# Side-chain swaps in a nanobody against an L-PSP family endoribonuclease

The target was an endoribonuclease L-PSP family protein from Actinomycetes, or possibly one domain of it: MTNEHPYPPAFRSGDLVSVSGRLGVTETGALLPGGFDAECPQAFANLDAALRSVGATRADVVKVVVYLTDIADRDGLNRVYEEFFAEPRPARTCVGVASLPYGGVVEVEALARVRDV

The starting binder was a nanobody (VHH): EVQLVESGGGLVQPGGSLTLSCAASGFTSSIFYMAWYRQAPGKKRELVAGIFLGGGAYYMDSVKGRFTISRDNAKNSVYLQMNSLRAEDTAVYYCAATARSSRNPGYYSVYWGQGTLVTVSS

Folding the sequences together gives this model.
């Protein structure tokens, strides 16, 4: 698969980091088999990779937006979310959508602020 | 050279137990998520159980209460304790590891083992 997207995985402007929507795909662009239970952890792994590529970590995240093709998957999302983010957790919006790229069932984007240690 | 090597598969009677092991080598960073998938003949590969670096674990509904996933982060190993095995658990079981891709920095890659066969037969 060619990686010819017109946008980066993450964009950093000073302290502000915006992470493009992450899907449950591998580096080849293929969805992980297994539906939501496989795609959701992978989407959050890809979120982590995008953050790290611009010098941010999951601890820097202040806002998350999650898109689900089936809102009933929200409980499964909560399980992954709680493992991914330590307390205090970022603000979150979760919405149901008609479809996602590649036929995926979950997509996650984030906003982060990187500060001095 | 990243490698995942499964072991512990075999033939077992219904109600029996097996422990699958997977040793990961060649990774230069922490492995974010390790998982066991399975694939029976004519079926698509399905996630059986997974475990985060921090120890949070997930199970498919049909194995919950019967299977236990664990990992040893110092050894980069993941284990699947399978109890109360049923004929429907017969499959090739694959170890998978999710870790940062060196080729595509905005993604994690999934690395797969060759699989180990579990046969539950009466």
């Amino acid at each position: 698969m060619t990686n010819e997207h017109p946008y980066p995985p993450a964009f950093r402007s000073g302290d502000l980091v915006s992470v493009s929507g992450r899907l449950g795909v591998t580096e080849t662009g293929a969805l992980l088999p297994g539906g939501f239970d496989a795609e959701c952890p992978q989407a959050f792994a890809n979120l982590d990779a995008a953050l790290r590529s611009v010098g941010a970590t999951r601890a820097d995240v202040v806002k998350v937006v999650v898109y689900l093709t089936d809102i009933a998957d929200r409980d499964g999302l909560n399980r992954v979310y709680e493992e991914f983010f330590a307390e205090p957790r970022p603000a979150r919006t979760c919405v149901g959508v008609a479809s996602l790229p590649y036929g995926g069932v979950v997509e996650v984007e984030a906003l982060a602020r990187v500060r001095d240690v | 050279e990243v490698q995942l090597v499964e072991s512990g598969g075999g033939l077992v009677q219904p109600g029996g137990s097996l422990t699958l092991s997977c040793a990961a080598s060649g990774f230069t960073s922490s492995i974010f998520y390790m998982a066991w998938y399975r694939q029976a003949p004519g079926k698509k590969r399905e996630l059986v159980a997974g475990i985060f670096l921090g120890g949070g674990a997930y199970y498919m509904d049909s194995v919950k209460g019967r299977f236990t996933i664990s990992r040893d982060n110092a050894k980069n190993s993941v284990y699947l304790q399978m109890n109360s095995l049923r004929a429907e658990d017969t499959a090739v079981y694959y170890c998978a590891a999710t870790a940062r891709s060196s080729r595509n920095p905005g993604y994690y890659s999934v690395y797969w083992g060759q699989g180990t066969l579990v046969t539950v037969s009466s």

The target site combined a helical stretch from D37 to S53, a second around R79, V80 and E83, and a loop carrying E27, L32 and P33. Residues are numbered sequentially along each chain, not by an antibody scheme. All structures and binding outcomes described here were computed, and none was measured.

## Y33I and F52W

Binder Y33 in CDR1 and F52 in CDR2 both rested against target P41, and F52 also met target E83. The predicted effect of the paired swaps on binding was strongly favorable, and the variant became the running best. Both positions kept their contacts, while W52 added target V80 and F84. The larger ring plausibly buried more hydrophobic surface, although neither swap was tested alone.

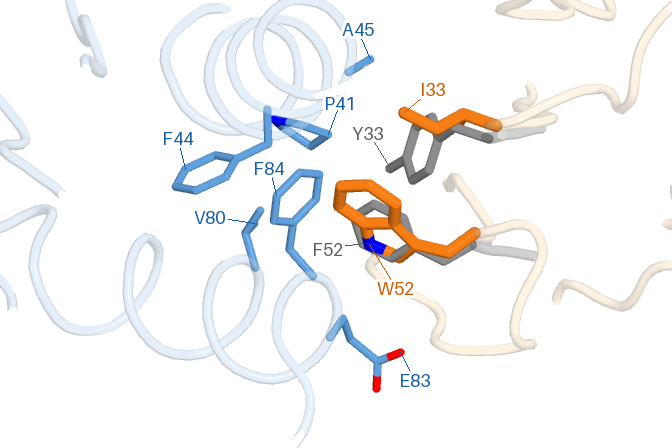
F52W and Y33I near target P41, V80, E83 and F84, with old side chains gray, new ones orange and target residues blue. Each close-up shows one of several predicted models, with close polar atoms joined by dashes; the text follows the consensus of the predictions, so the two can differ.

## T98V and Y108F

In CDR3, binder T98 grazed target Q42 and A45, while binder Y108 hydrogen-bonded to target D48 and, through its backbone, Q42 and N46. Removing both hydroxyls rendered the modelled binder far less sticky, and the swaps were dropped. F108 still lay against target A45 and A49 but made none of those bonds. Lost polar anchoring was a likely cause, though V98 may have contributed.

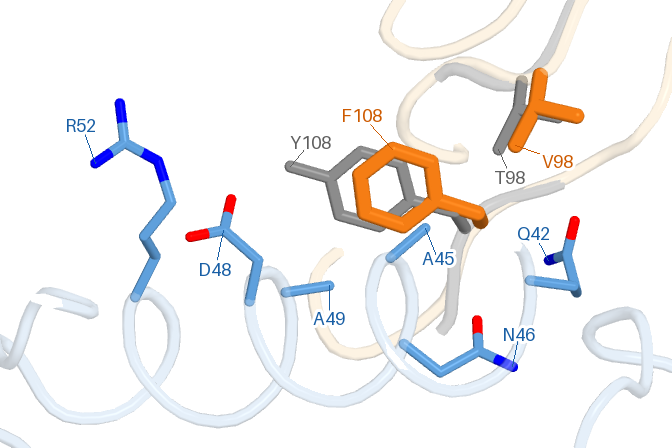
Y108F and T98V beside target Q42, A45, N46 and D48.

## L53S and S109T

Binder L53 in CDR2 had no lasting target contact, and S109 in CDR3 hydrogen-bonded to target E27. The variant was predicted to bind worse and was set aside. S53 found no partner, and T109 touched E27 without bonding. These contacts did not establish which swap was responsible.

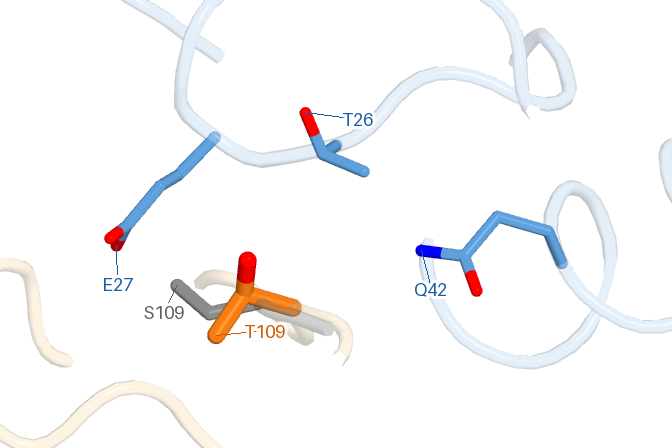
S109T with target T26, E27 and Q42.

## I33W

Binder I33, which leaned on target P41, was enlarged to tryptophan. The computed effect on binding was unfavorable, so isoleucine stayed. W33 still touched only P41, while binder W52 lost target F84 and binder Y58 shifted from target P41 to D37. Two tryptophans may have crowded each other around the same proline.

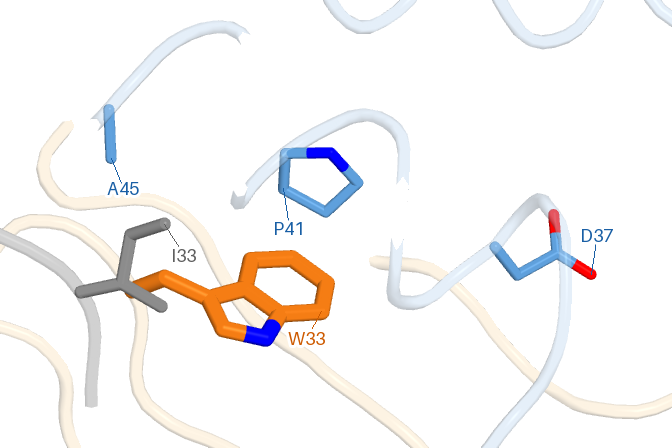
I33W with target D37, P41 and A45.

## L53G

Binder L53, still without a steady partner, was reduced to glycine. The modelled binder was about as sticky as before, and the running best stood. G53 also stayed clear of the target, and a bond from binder Y107 to target N3 disappeared. The leucine side chain apparently contributed little.

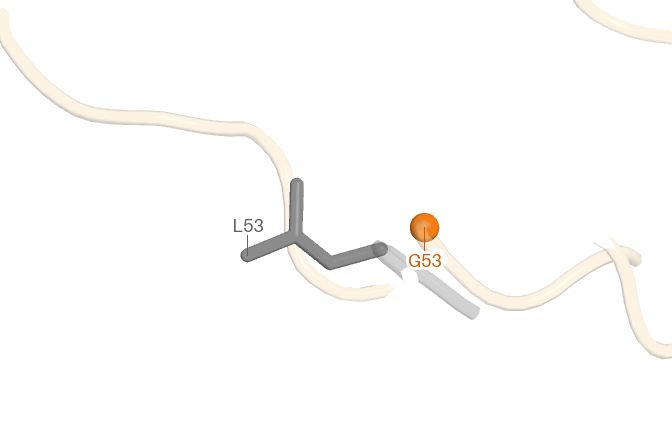
L53G, with no target residue near enough to be drawn.

## Y108T

Binder Y108 lay across target A45, D48 and A49, bonding to D48 and, by its backbone, to Q42 and N46. The threonine variant was predicted to bind better and became the running best. T108 gave up D48 and A49 but hydrogen-bonded to Q42 and N46, nestled against A45 and N46, and formed a backbone-to-backbone bond with target E27. The short polar residue probably let CDR3 engage the target's helix and loop together.

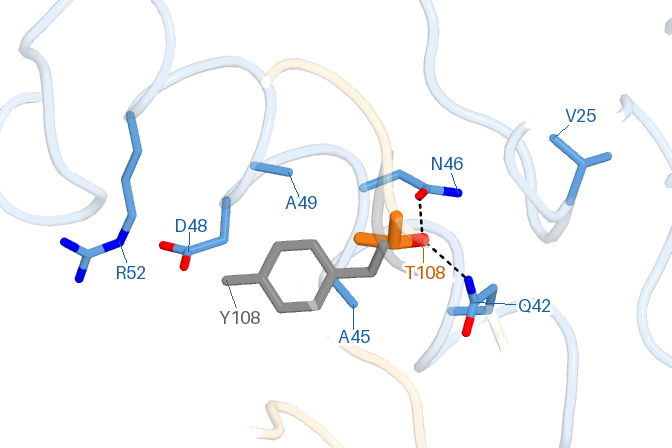
Y108T among target Q42, A45, N46, D48 and A49.

## T98K

Binder T98, by now hydrogen-bonded to target Q42, was swapped for lysine. The predicted effect was strongly unfavorable, and threonine was retained. The binder could not be placed on the target with confidence, so no new contacts could be read. A long charged chain may simply not have fitted there.

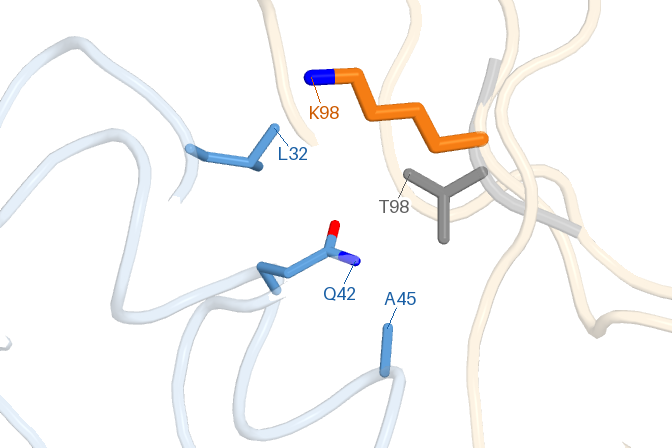
T98K with target L32, Q42 and A45.

## F32Y and G56Y

Binder F32 in CDR1 sat on target A45, and G56 in CDR2 only brushed target E83. The two tyrosines made the binder stickier in the prediction, and both were carried forward. Y32 added packing and a hydrogen bond with target D48, while Y56 covered target R79 and E83. Either the new polar bond or the added ring surface could have accounted for the gain.

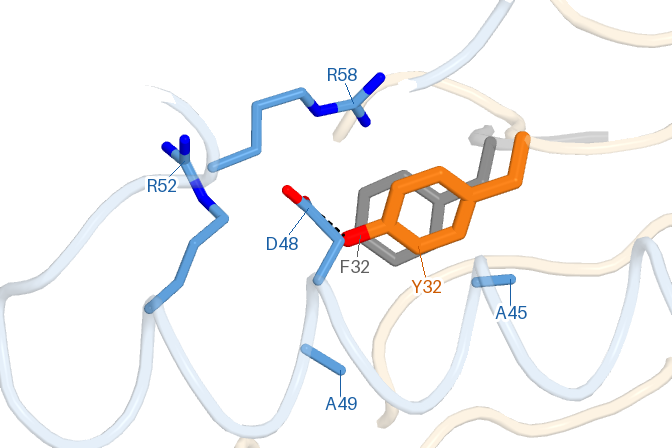
F32Y near target A45, D48 and R58.

## I33W, W52M and G55D

Binder I33 touched target P41, binder W52 spanned target P41, F44, E83 and F84, and binder G55 scarcely reached E83. This variant was predicted to bind better and replaced the running best. W33 now contacted target L32, P41 and Q42, bonding to Q42, and M52 lay on target P41, V80 and E83. The backbones of binder G54, D55 and Y56 all bonded to E83. Since I33W alone had been unfavorable, the flexible methionine may have made room for it, although the share of G55D was not separated.

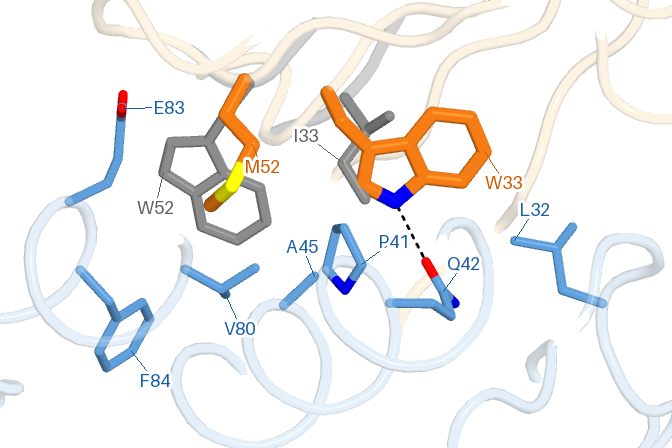
W52M and I33W with target L32, P41, Q42, V80 and E83.

## T108R

Binder T108, which linked target E27, Q42 and N46, became arginine. The computed effect was unfavorable, and the swap was discarded. R108 formed a salt bridge with target D48 and backbone bonds to Q42 and N46, but lost E27 and approached the positive target R52. Binder R100 also lost its packing on target A49 and R52. These costs seemingly outweighed the salt bridge.

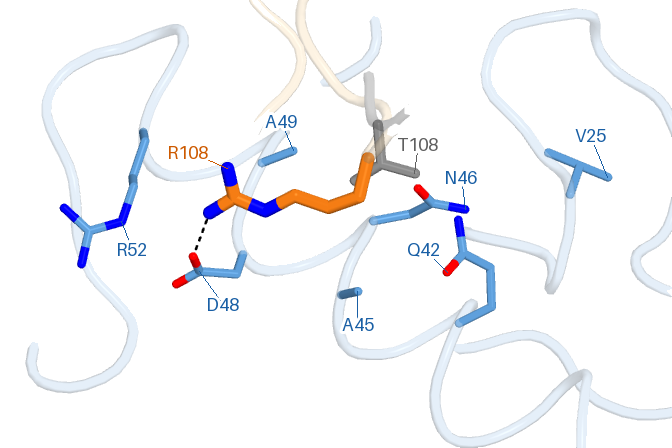
T108R with target Q42, N46, D48 and R52.

## S109H

Binder S109 offered a hydrogen bond to target E27. Histidine left the modelled binder neither more nor less sticky and was not adopted. H109 bonded to and pressed against E27, but binder S101, N104 and T108 lost their bonds to it, suggesting an even exchange around one glutamate.

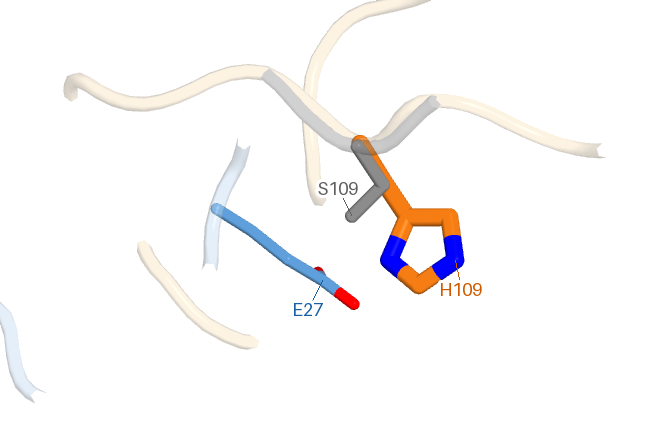
S109H beside target E27.

## Y32F

Binder Y32, which touched target A45 and bonded to D48, was returned to phenylalanine. The variant was predicted to bind about equally, and tyrosine remained. F32 traded D48 for the hydrophobic target residues F44 and F84. The hydroxyl thus seemed dispensable, hinting that G56Y had mattered more in the earlier pair, though the surrounding residues had since changed.

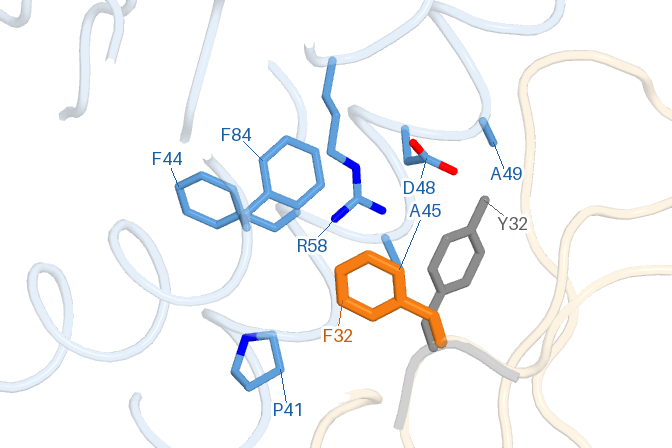
Y32F with target F44, A45, D48 and F84.

## G54H

Binder G54 in CDR2 bonded to target E83 through its backbone. The predicted effect of histidine was essentially null, and glycine was kept. H54 preserved that bond and leaned on E83, while another backbone bond to E83 passed from binder D55 to L53. A grip made by the main chain probably depended little on this side chain.

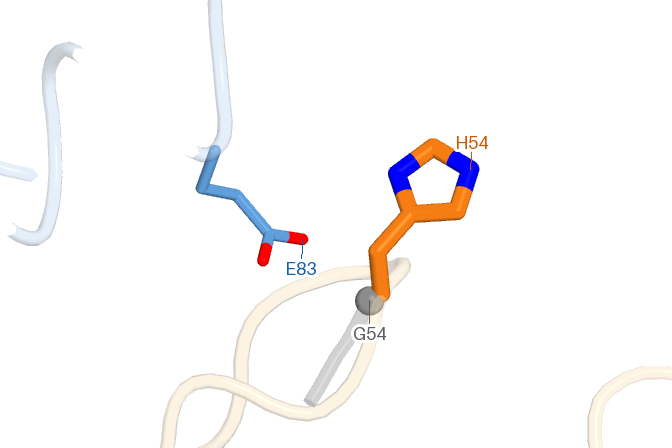
G54H beside target E83.

## T98L and P105Q

In CDR3, binder T98 made only glancing contact with target Q42 and A45, as did binder P105 with target P9 and S53. The swaps rendered the modelled binder less sticky and were rejected. Q105 stayed peripheral, whereas L98 pressed on Q42, binder W33 lost its packing there, and binder V110 left target L32. Leucine may have displaced useful neighbors, though its effect was not isolated.

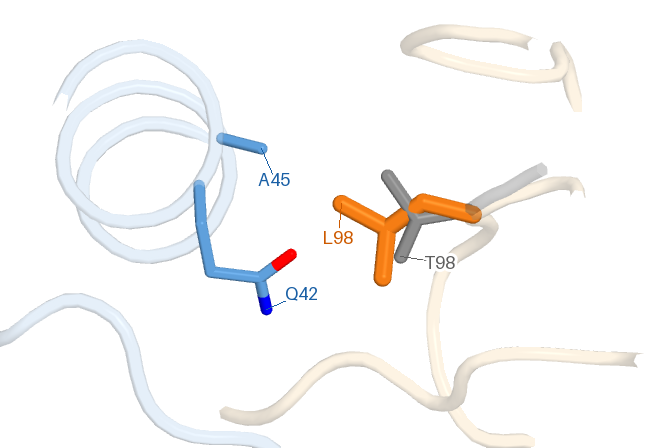
T98L with target Q42 and A45.

## Y32E, G54T and Y56N

Binder Y32 bonded to target D48, the backbones of binder G54 and Y56 held target E83, and the Y56 ring covered target R79 and V80. The variant was predicted to bind worse, leaving the running best unchanged. E32 gained a salt bridge with target R58 but sat near the negative D48. T54 and N56 bonded to E83, yet the packing on R79 and V80 vanished. New polar contacts apparently did not repay the charge repulsion and the loss of two rings.

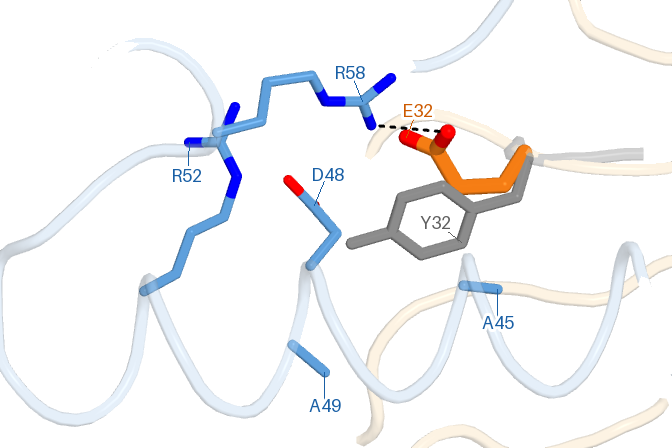
Y32E with target A45, D48 and R58.

## Y58T, R100M and T108Y

Binder Y58 in CDR2 lay on target D37 and P41. In CDR3, R100 touched target A49 and the like-charged R52, and T108 bonded to target E27, Q42 and N46. The net computed effect was about null, and none of the swaps was kept. M100 retained its packing without the repulsion, T58 lost P41, and Y108 exchanged the E27 bond for one to target D48. Gains and losses may have cancelled.

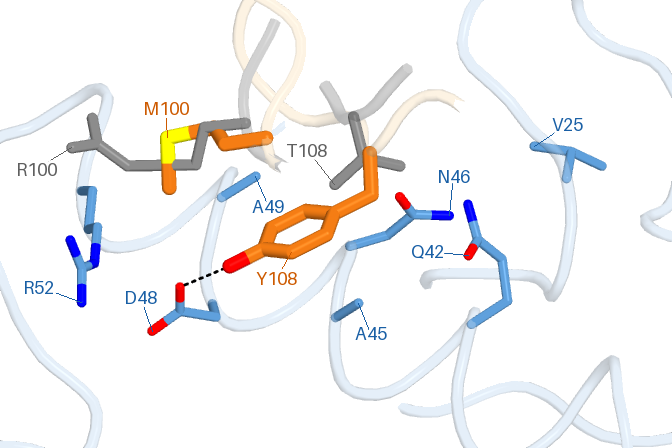
T108Y and R100M with target Q42, N46, D48, A49 and R52.

## R100K and S109D

Binder R100 sat against target A49 and R52, and binder S109 bonded to target E27. Predicted stickiness hardly changed with these swaps, so the running best stood. K100 reproduced the arginine's contacts, while D109 placed a negative charge beside E27, which lost its bonds from binder positions 101 and 109. The contacts did not explain this tolerance.

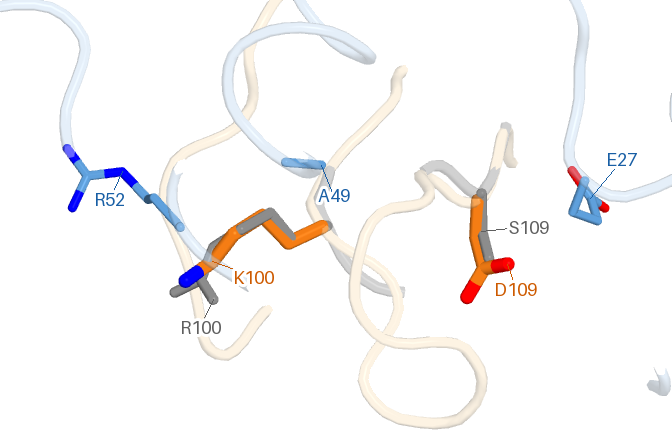
R100K and S109D with target E27, A49 and R52.

## Y56P

Binder Y56 covered target R79 and V80 and made a backbone bond to E83. The proline variant was predicted to bind worse and was not retained. P56 hardly reached R79, and binder M52 and D55 also lost their contacts with E83. Proline lacks both an aromatic ring and a backbone NH, which probably loosened CDR2 from this helix.

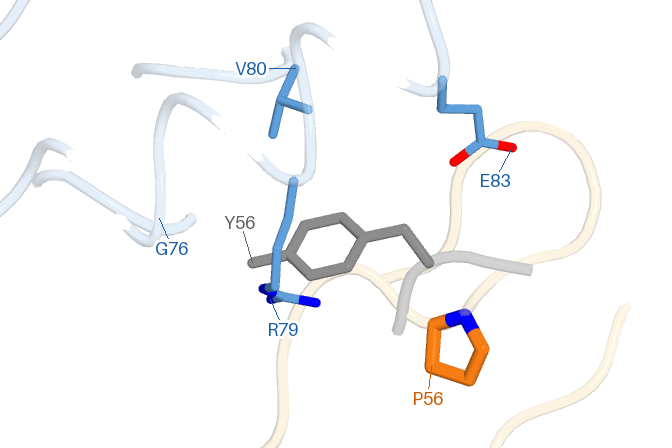
Y56P with target G76, R79, V80 and E83.

## The final design and the target's preferences

The overall best design emerged from the I33W, W52M and G55D variant: EVQLVESGGGLVQPGGSLTLSCAASGFTSSIYWMAWYRQAPGKKRELVAGIMLGDYAYYMDSVKGRFTISRDNAKNSVYLQMNSLRAEDTAVYYCAATARSSRNPGYTSVYWGQGTLVTVSS

Relative to the start it carried F32Y, Y33W, F52M, G55D, G56Y and Y108T. It was predicted to bind far better, through a confidently modelled interface.

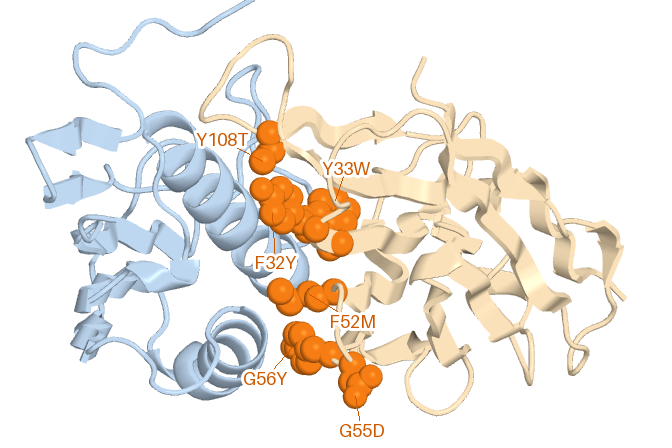
The final complex, with the target pale blue, the binder pale orange and side chains that differ from the start as orange spheres.

The predictions favored hydrophobic cover of target P41 and V80 by binder positions 33 and 52, with one tryptophan between them rather than two. They also favored a CDR2 backbone free to bond to target E83, with tyrosine at binder position 56 over target R79 and V80. Either tyrosine or phenylalanine served at binder position 32. In CDR3, the preference was for a small polar threonine at 108, joining target E27, Q42 and N46, and for keeping threonine at 98. Binder framework residues Y37 and L47 completed the interface at target P33, D37 and A38 but were never varied.

Binder positions 53, 54, 100 and 109 each tolerated some swaps without predicted gain. The predictions argued against lysine at 98, and less directly valine or leucine there, against arginine at 108 and proline at 56, and against trading the rings at 32 and 56 for polar side chains. Neither variant that gained a salt bridge improved predicted binding, and both had brought the new charge near a like charge on the target.